Target, 5-hydroxyisourate hydrolase: MAGRLTTHVLDTAQGRPAAKLVISLWRLEGSDRRHLKTVKTNEDGRTGEPLLAAEEMQSGTYELLFAIGTYFIEQGLTGAPAPFLDEVPVRFRIADVNAHYHVPLLTSPWAYSTYRGS

Starting antibody Fv, numbered sequentially along each chain: VH: EVQLVESGGGLVQPGGSLRLSCAASGFTFSSHYMNWVRQAPGKGLEWVGQIYTSVVSYTTHYAESVKGRFTISRDDSKNSLYLQMNSLKTEDTAVYYCARYSLMTLDFDYWGQGTTVTVSS VL: DIVMTQTPLSLSVTPGQPASISCKSSQSFPSGFTVLVFNWVLQKPGQSPQRLIYESSERDSGVPDRFSGSGSGTDFTLKISRVEAEDVGVYYCMQVYYKTTFGQGTKLEIK

This is the structural model for those sequences.
């Protein structure tokens, strides 16, 4: 079974998938931060394709940055220009390149949760 | 109202240095990635580089043509973006624009008016 | 680097006639993201660049509906259904997926 990295963003304030939410993926190596890609969630709150496909999987430390502040401003739930939650980083490690890593986000303007799903 | 105002352009000799500034107002500067774009006389637009926010330790990226000679920095307490240009070449002659990156639309939604840099003997 | 290739580089159009500008990227982008990273910028004579179309087809505020963007894969198109005198300038496509790059520009002139 080939490994992959995926995510899913749920808008818990409105009870629906967070569509058009910007996510960036970074790899951390020592003091270096390497930007890998930036995507937007689709209408299901997913990325359509894996954030890392099987051939892209490498062990190491990664960060997902979720632009939830901008999302909730667009949704009309947060007053611009200074949202409470802005960009939310989620740091995690990929150890087994053949495993599926699902790193979803449940979010509102004031709180978020993440976990390793399946 | 979002405003971006560049300054610091001028005439400089090859091998010289110059520091450009971009003053931002009307938005939360510290929450936005910022870019420099240049345009040589009679030519098209060329991206120079980008600086992120403090969340990723102000990471910077540069076009290969300027890497090692130019440094982008920002001071969020002053709502200011900077471009330090060293070892200037005649091909660096251009109008330099600062541009705001939008995380809503994944593009440059606001541009400054530009400041002119001329590198000649 | 991702090379953006525009055609034509120059366009001379009679007012009221349509215009079409093509842009090709040297690389494909991840499926489901391709549309999101393509943008069009207009630089009118003597002015700074300004956003025209984002997400391949979304018009910026104040952009007339005679402008439309479309495309998929590596091929994108900007169309102007009826060119007006105010549309003169240089049109650039751009990608913001990796290390932003611009097309060479298409200069639009009125005959």
């Amino acid at each position: 079974m080939a490994g992959r990295l995926t995510t899913h963003v749920l808008d818990t304030a409105q009870g629906r998938p967070a569509a058009k939410l910007v996510i960036s993926l970074w790899r951390l190596e020592g003091s270096d931060r390497r930007h890998l890609k930036t995507v937007k969630t689709n209408e299901d709150g997913r990325t359509g394709e894996p954030l890392l496909a099987a051939e892209e999987m490498q062990s190491g430390t990664y960060e997902l940055l979720f632009a939830i502040g901008t999302y909730f401003i667009e949704q009309g739930l947060t007053g611009a220009p200074a949202p409470f939650l802005d960009e939310v980083p989620v740091r995690f490690r990929i150890a087994d390149v053949n495993a599926h890593y699902h790193v979803p986000l449940l979010t509102s303007p004031w709180a978020y949760s993440t976990y390793r799903g399946s | 109202e979002v405003q971006l105002v560049e300054s610091g352009g001028g005439l400089v000799q090859p091998g010289g240095s110059l520091r450009l500034s971009c003053a931002a107002s009307g938005f939360t500067f510290s929450s936005h990635y910022m870019n420099w774009v240049r345009q040589a006389p009679g030519k098209g637009l060329e991206w120079v580089g980008q600086i992120y926010t403090s969340v990723v330790s102000y990471t910077t990226h540069y076009a290969e043509s300027v890497k090692g000679r130019f440094t982008i920095s920002r001071d969020d307490s002053k709502n200011s973006l900077y471009l330090q240009m060293n070892s200037l070449k005649t091909e660096d002659t251009a109008v330099y624009y600062c541009a705001r990156y939008s995380l809503m639309t994944l593009d440059f939604d606001y541009w400054g008016q530009g400041t002119t840099v001329t590198v000649s003997s | 680097d991702i090379v953006m290739t525009q055609t034509p580089l120059s366009l001379s159009v009679t007012p009221g006639q349509p215009a079409s500008i093509s842009c090709k990227s040297s690389q494909s982008f991840p499926s489901g993201f391709t549309v999101l990273v393509f943008n069009w910028v207009l630089q009118k004579p003597g002015q700074s660049p300004q956003r025209l179309i984002y997400e391949s087809s979304e018009r910026d505020s104040g952009v007339p509906d005679r402008f439309s963007g479309s495309g998929s894969g590596t091929d994108f198109t900007l169309k102007i259904s009826r060119v007006e005198a105010e549309d003169v300038g240089v049109y650039y496509c751009m990608q913001v997926y990796y290390k932003t790059t611009f097309g060479q520009g298409t200069k639009l002139e009125i005959k």

All structures and binding effects described here were inferred by computation, and none was measured.

## Design 1: heavy Y33

Heavy Y33->N, in CDR-H1, was predicted to weaken binding greatly relative to the starting Fv, the first template. The tyrosine had hydrogen-bonded to target E87 and lain against it, whereas the variant could not be placed reliably. Asparagine was probably too short to do both jobs.

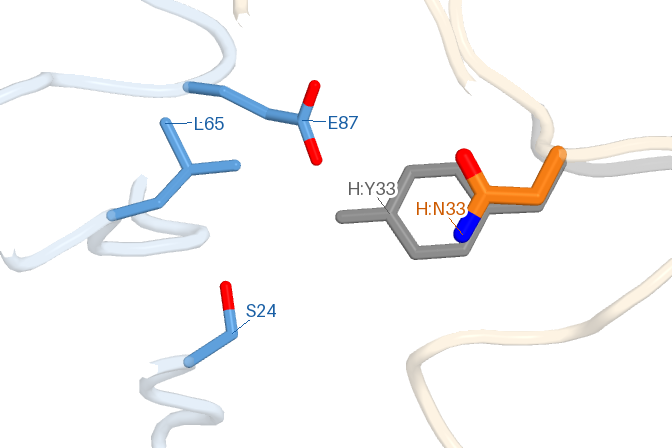
Heavy Y33->N near target S24, L65 and E87, with the old side chain gray, the new one orange and target residues blue. These views use one predicted model apiece and draw its polar contacts as dashes; a bond that most other predictions lack is treated as absent in the text.

## Design 2: heavy T53

The calculation strongly disfavored heavy T53->E in CDR-H2. Threonine had formed another hydrogen bond to target E87. No dependable complex emerged with glutamate, which would likely have brought two negative charges together.

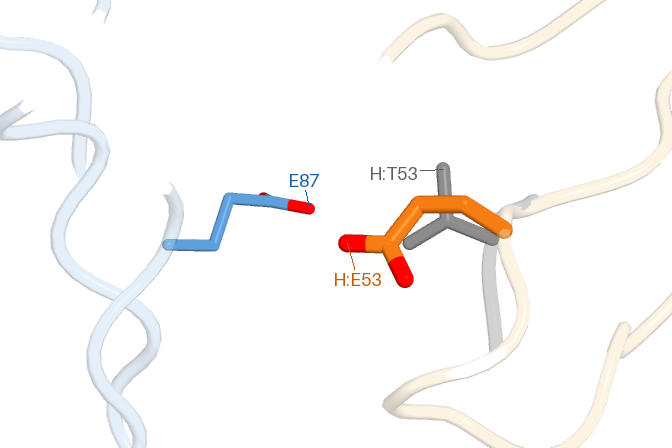
Heavy T53->E beside target E87, overlaid on the template's pose.

## Design 3: heavy S31, Y52 and V55

Together, heavy S31->E, Y52->E and V55->I were predicted to be highly deleterious. In the template, S31 of CDR-H1 hydrogen-bonded to target D86. In CDR-H2, Y52 rested against target W26, and V55 against target L65, E87 and P89. The variant's binding mode was uncertain. Acids beside an aspartate and a tryptophan were plausible liabilities, but neither was tested alone.

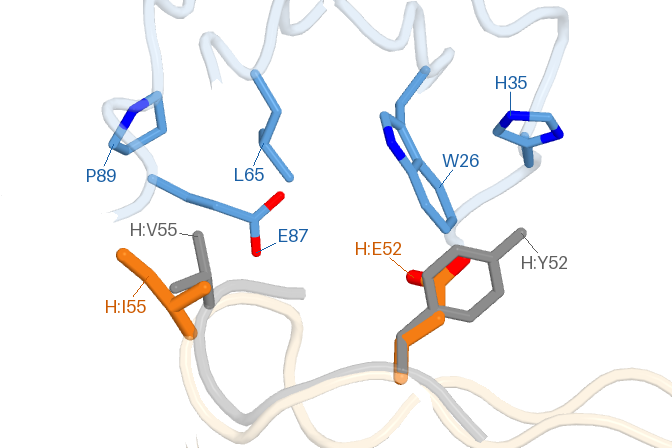
Heavy V55->I and Y52->E on the template's pose, with target W26, H35, L65, E87 and P89.

## Design 4: heavy L106

With heavy L106->D in CDR-H3, the Fv was predicted to bind far more weakly. Leucine had covered target V22 and K40. Although aspartate might have paired with the lysine, no convincing arrangement was found, suggesting that this spot needed nonpolar contact with the valine and the lysine's hydrocarbon stem.

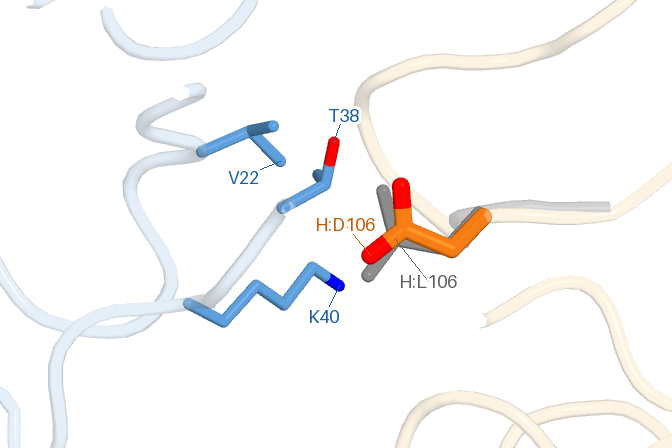
Heavy L106->D on the template's pose, near target V22, T38 and K40.

## Design 5: heavy Y52 and L106, light L36

Combining heavy Y52->E, heavy L106->I and light L36->V was predicted to be very harmful. Heavy Y52 had contacted target W26, while heavy L106 and light L36 of CDR-L1 both met target K40. The new contacts could not be assigned. As in design 3, a charge replacing the ring beside W26 may have contributed.

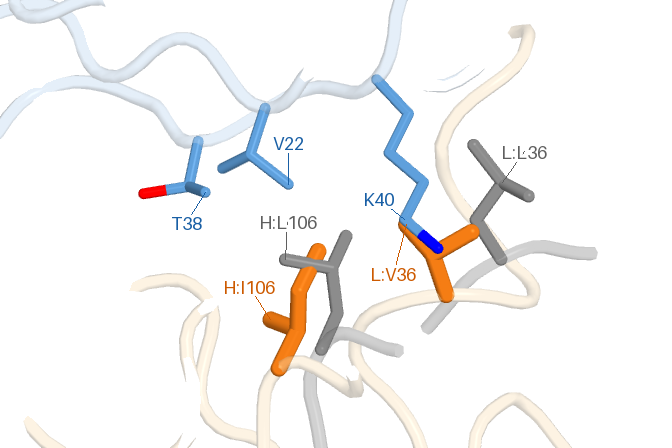
Heavy L106->I and light L36->V around target V22, T38 and K40.

## Design 6: heavy M104

Heavy M104->F, in CDR-H3, was predicted to strengthen binding. Like methionine, phenylalanine made a backbone hydrogen bond to target K40 and lay against the target's helical T70 and E74. Elsewhere, heavy V56 traded target L65 for R33, heavy H61 lost target H35, and heavy L103 lost target V22. A less flexible side chain may have suited the helix, though the contacts did not explain the gain. This design became the template.

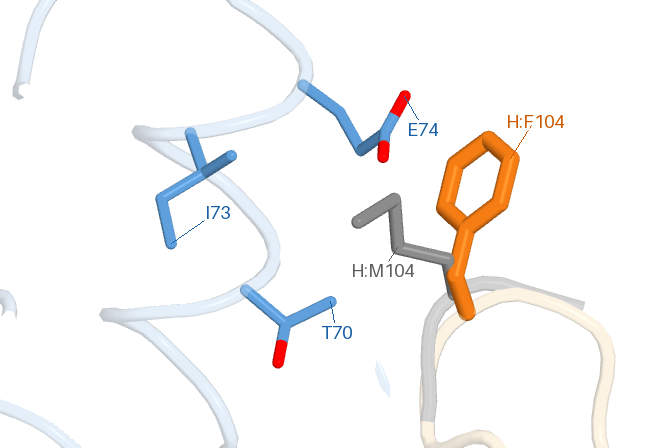
Heavy M104->F beside target T70, I73 and E74.

## Design 7: heavy F104

The substitution heavy F104->Y was predicted to be neutral. Tyrosine kept the backbone bond to target K40 and the contact with E74, but not that with T70. The added hydroxyl appeared to be tolerated without benefit, and the template kept phenylalanine.

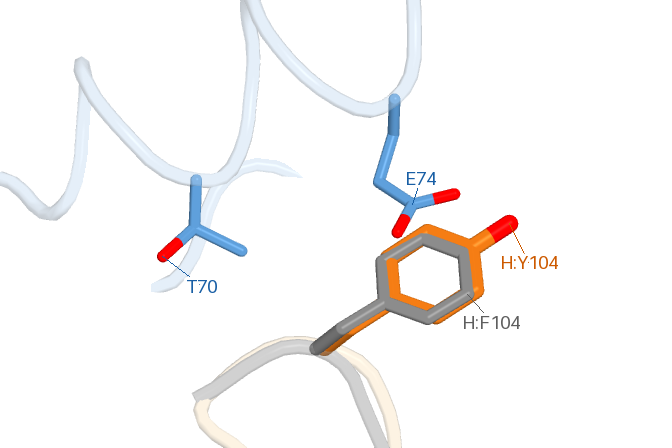
Heavy F104->Y beside target T70 and E74.

## Design 8: heavy L106

On its own, heavy L106->I was predicted to be harmless but no improvement. Leucine touched target V22 and T38 in this template, and isoleucine touched V22 and K40. Either aliphatic residue apparently served, making this substitution an unlikely sole cause of the loss in design 5. Leucine was retained.

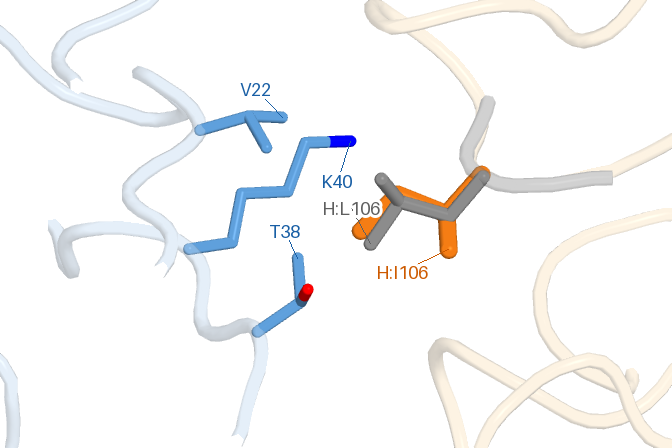
Heavy L106->I near target V22, T38 and K40.

## Design 9: heavy S31, V56 and F104

A design carrying heavy S31->R, V56->W and F104->L was strongly disfavored by the calculation. S31 had bonded to target D86, V56 of CDR-H2 had sat against target W26 and R33, and F104 had met the target helix. The variant had no well-defined placement. Arginine and tryptophan may have crowded sites that held small residues, but their effects were not separated.

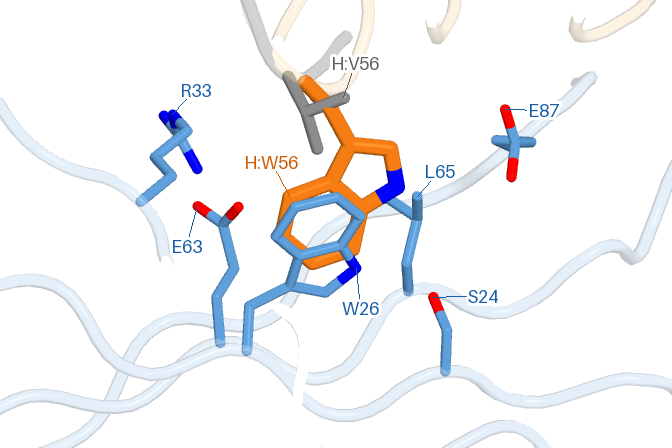
Heavy V56->W on the template's pose, among target S24, W26, R33, E63, L65 and E87.

## Design 10: heavy F104

Heavy F104->L alone left predicted binding about unchanged, and was not adopted. Leucine preserved the backbone bond to target K40 and the packing against E74, while losing T70. An aromatic ring therefore seemed unnecessary here, and the loss in design 9 more likely involved its other substitutions.

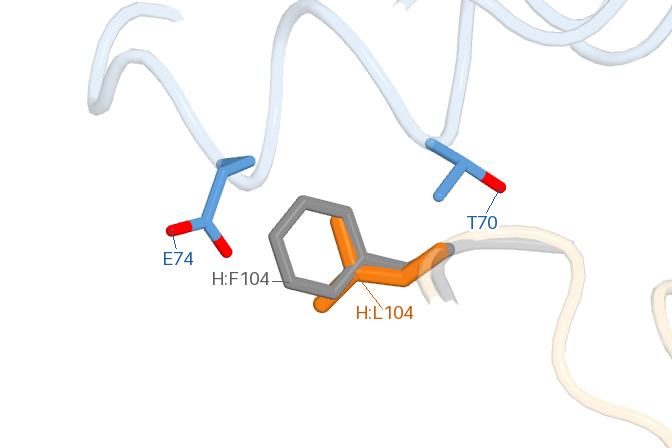
Heavy F104->L next to target T70 and E74.

## Design 11: heavy Y52

The Fv with heavy Y52->F was predicted to bind more tightly. Both rings leaned on target W26, so the contacts offered no clear reason. The tyrosine hydroxyl had no hydrogen-bond partner on the target, and removing it may have made the ring easier to bury. This design became the template.

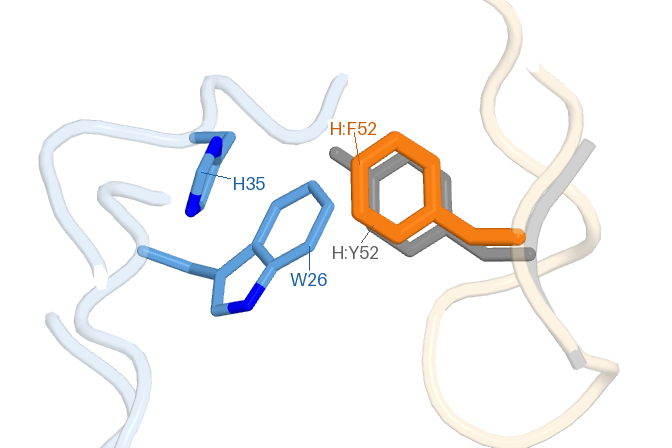
Heavy Y52->F near target W26 and H35.

## Design 12: heavy S57 and L106, light P30

Heavy S57->Y, heavy L106->H and light P30->Y were jointly predicted to weaken binding sharply. Heavy S57 of CDR-H2 had only grazed target R33, light P30 of CDR-L1 had made no lasting contact, and heavy L106 had met target V22 and T38. The variant's geometry was unresolved. A polar histidine at heavy 106 could have hurt as aspartate did, though either bulky tyrosine might also have interfered.

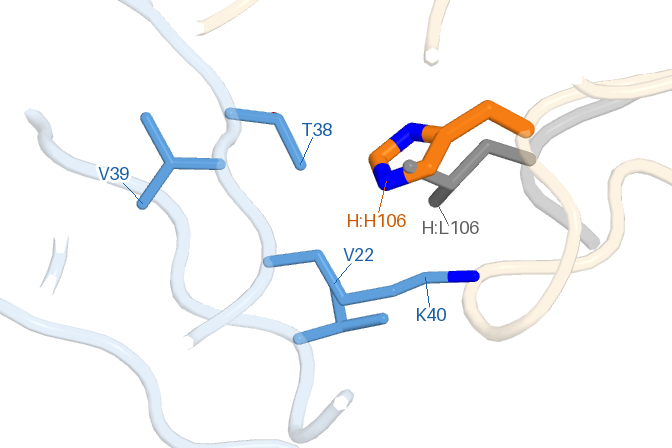
Heavy L106->H near target V22, T38, V39 and K40.

## Design 13: heavy F104, light P30 and E55

The set of heavy F104->N, light P30->Y and light E55->W was predicted to be severely deleterious. It removed the ring lying against target E74 and the salt bridge from light E55, in CDR-L2, to target K40. Light P30 had no regular partner to lose. Either loss could have mattered, but no trustworthy model of the complex was obtained.

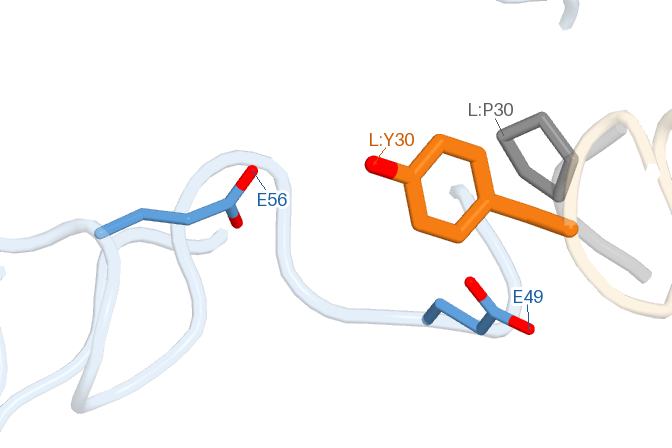
Light P30->Y on the template's pose, with target E49 and E56.

## Design 14: light F33, V37 and Y98

Together, light F33->N, V37->F and Y98->R were predicted to be beneficial. In CDR-L1, position 33 gave up its packing against target V39 and merely brushed K40, while position 37, previously without a stable partner, reached target T38. Position 98, in CDR-L3, held no persistent contact before or after. The larger side chain at 37 offered a plausible explanation, but it was not isolated. All three substitutions entered the template.

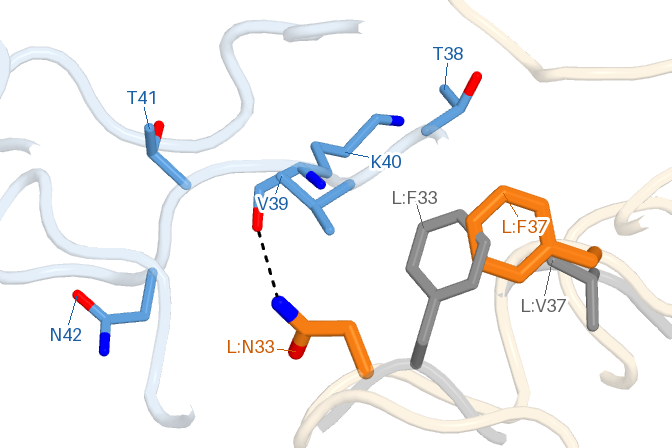
Light F33->N and V37->F along target T38, V39, K40, T41 and N42.

## Design 15: heavy Y33 and S57, light L36

With heavy Y33->P, heavy S57->G and light L36->N, the Fv was predicted to bind more weakly. Proline lost the tyrosine's hydrogen bond and packing with target E87, and asparagine lost the leucine's contact with target K40. Glycine, like serine, only skimmed target R33. Heavy T53 and L106 gained packing with target E87 and T38 respectively, while heavy V56 and L103 lost target L65 and T70. The losses apparently outweighed the gains, and the template stood.

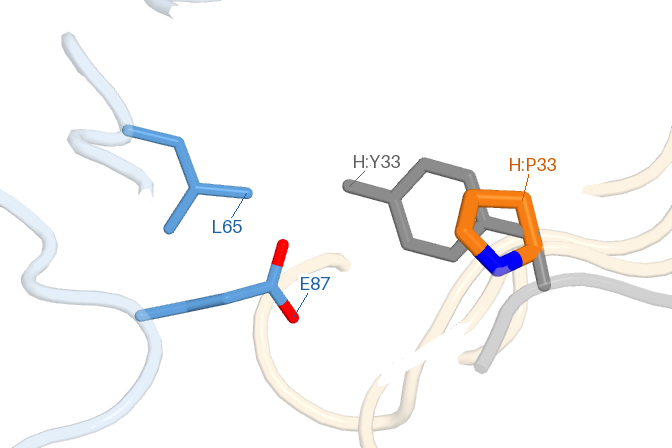
Heavy Y33->P near target L65 and E87.

## Design 16: light F37

Light F37->R was predicted to be very harmful. Arginine still lay against target T38 and even added a hydrogen bond to its backbone. However, heavy Y33, V56 and L103 lost their packing with target E87, L65 and T70 respectively, while heavy L106 gained T38. The long, charged side chain may have shifted the whole Fv, at a cost that one local bond could not repay.

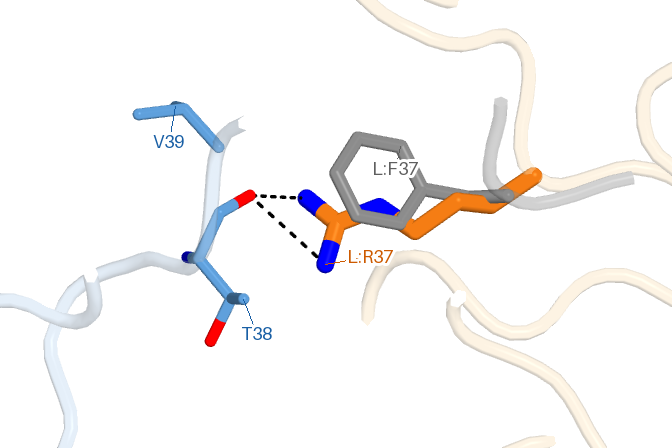
Light F37->R beside target T38 and V39.

## The best design

Design 14 was the best overall and was predicted to bind far more tightly than the starting Fv. It carried heavy Y52->F and M104->F with light F33->N, V37->F and Y98->R, and its interface was modelled with confidence.

Its sequence: VH: EVQLVESGGGLVQPGGSLRLSCAASGFTFSSHYMNWVRQAPGKGLEWVGQIFTSVVSYTTHYAESVKGRFTISRDDSKNSLYLQMNSLKTEDTAVYYCARYSLFTLDFDYWGQGTTVTVSS VL: DIVMTQTPLSLSVTPGQPASISCKSSQSFPSGNTVLFFNWVLQKPGQSPQRLIYESSERDSGVPDRFSGSGSGTDFTLKISRVEAEDVGVYYCMQVYRKTTFGQGTKLEIK

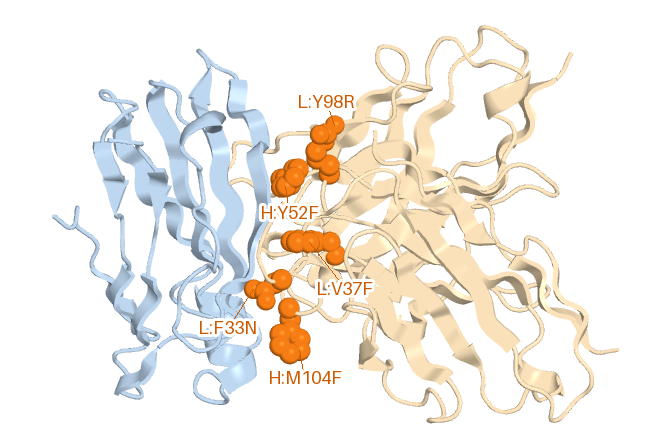
The whole complex, with the target pale blue, the Fv pale orange and side chains that differ from the start as orange spheres.

## What the predictions favored

The preferred designs offered neutral hydrogen-bond donors to the target's acidic patch: heavy S31 to D86, and heavy Y33 and T53 to E87, with heavy T28 bonding to the backbone of target P81. Alongside them, nonpolar heavy F52, V55 and V56 covered target W26, L65 and P89, and phenylalanine was favored over tyrosine at heavy 52.

In CDR-H3, L103 lay against target A67, T70 and E87. The predictions favored phenylalanine, tyrosine or leucine at heavy 104 against target E74, and leucine or isoleucine at heavy 106 against target V22. Target K40 was held by the backbone of heavy 104, the leucines at heavy 106 and light 36, and the charge of light E55. Beside target T38, phenylalanine suited light 37 far better than arginine.

The clearest things to avoid were a short replacement for heavy Y33, an acid at heavy 53 or 106, and arginine at light 37. Glutamate at heavy 52 and added bulk at heavy 31 or 56 were also suspect, although these were disfavored only in combinations.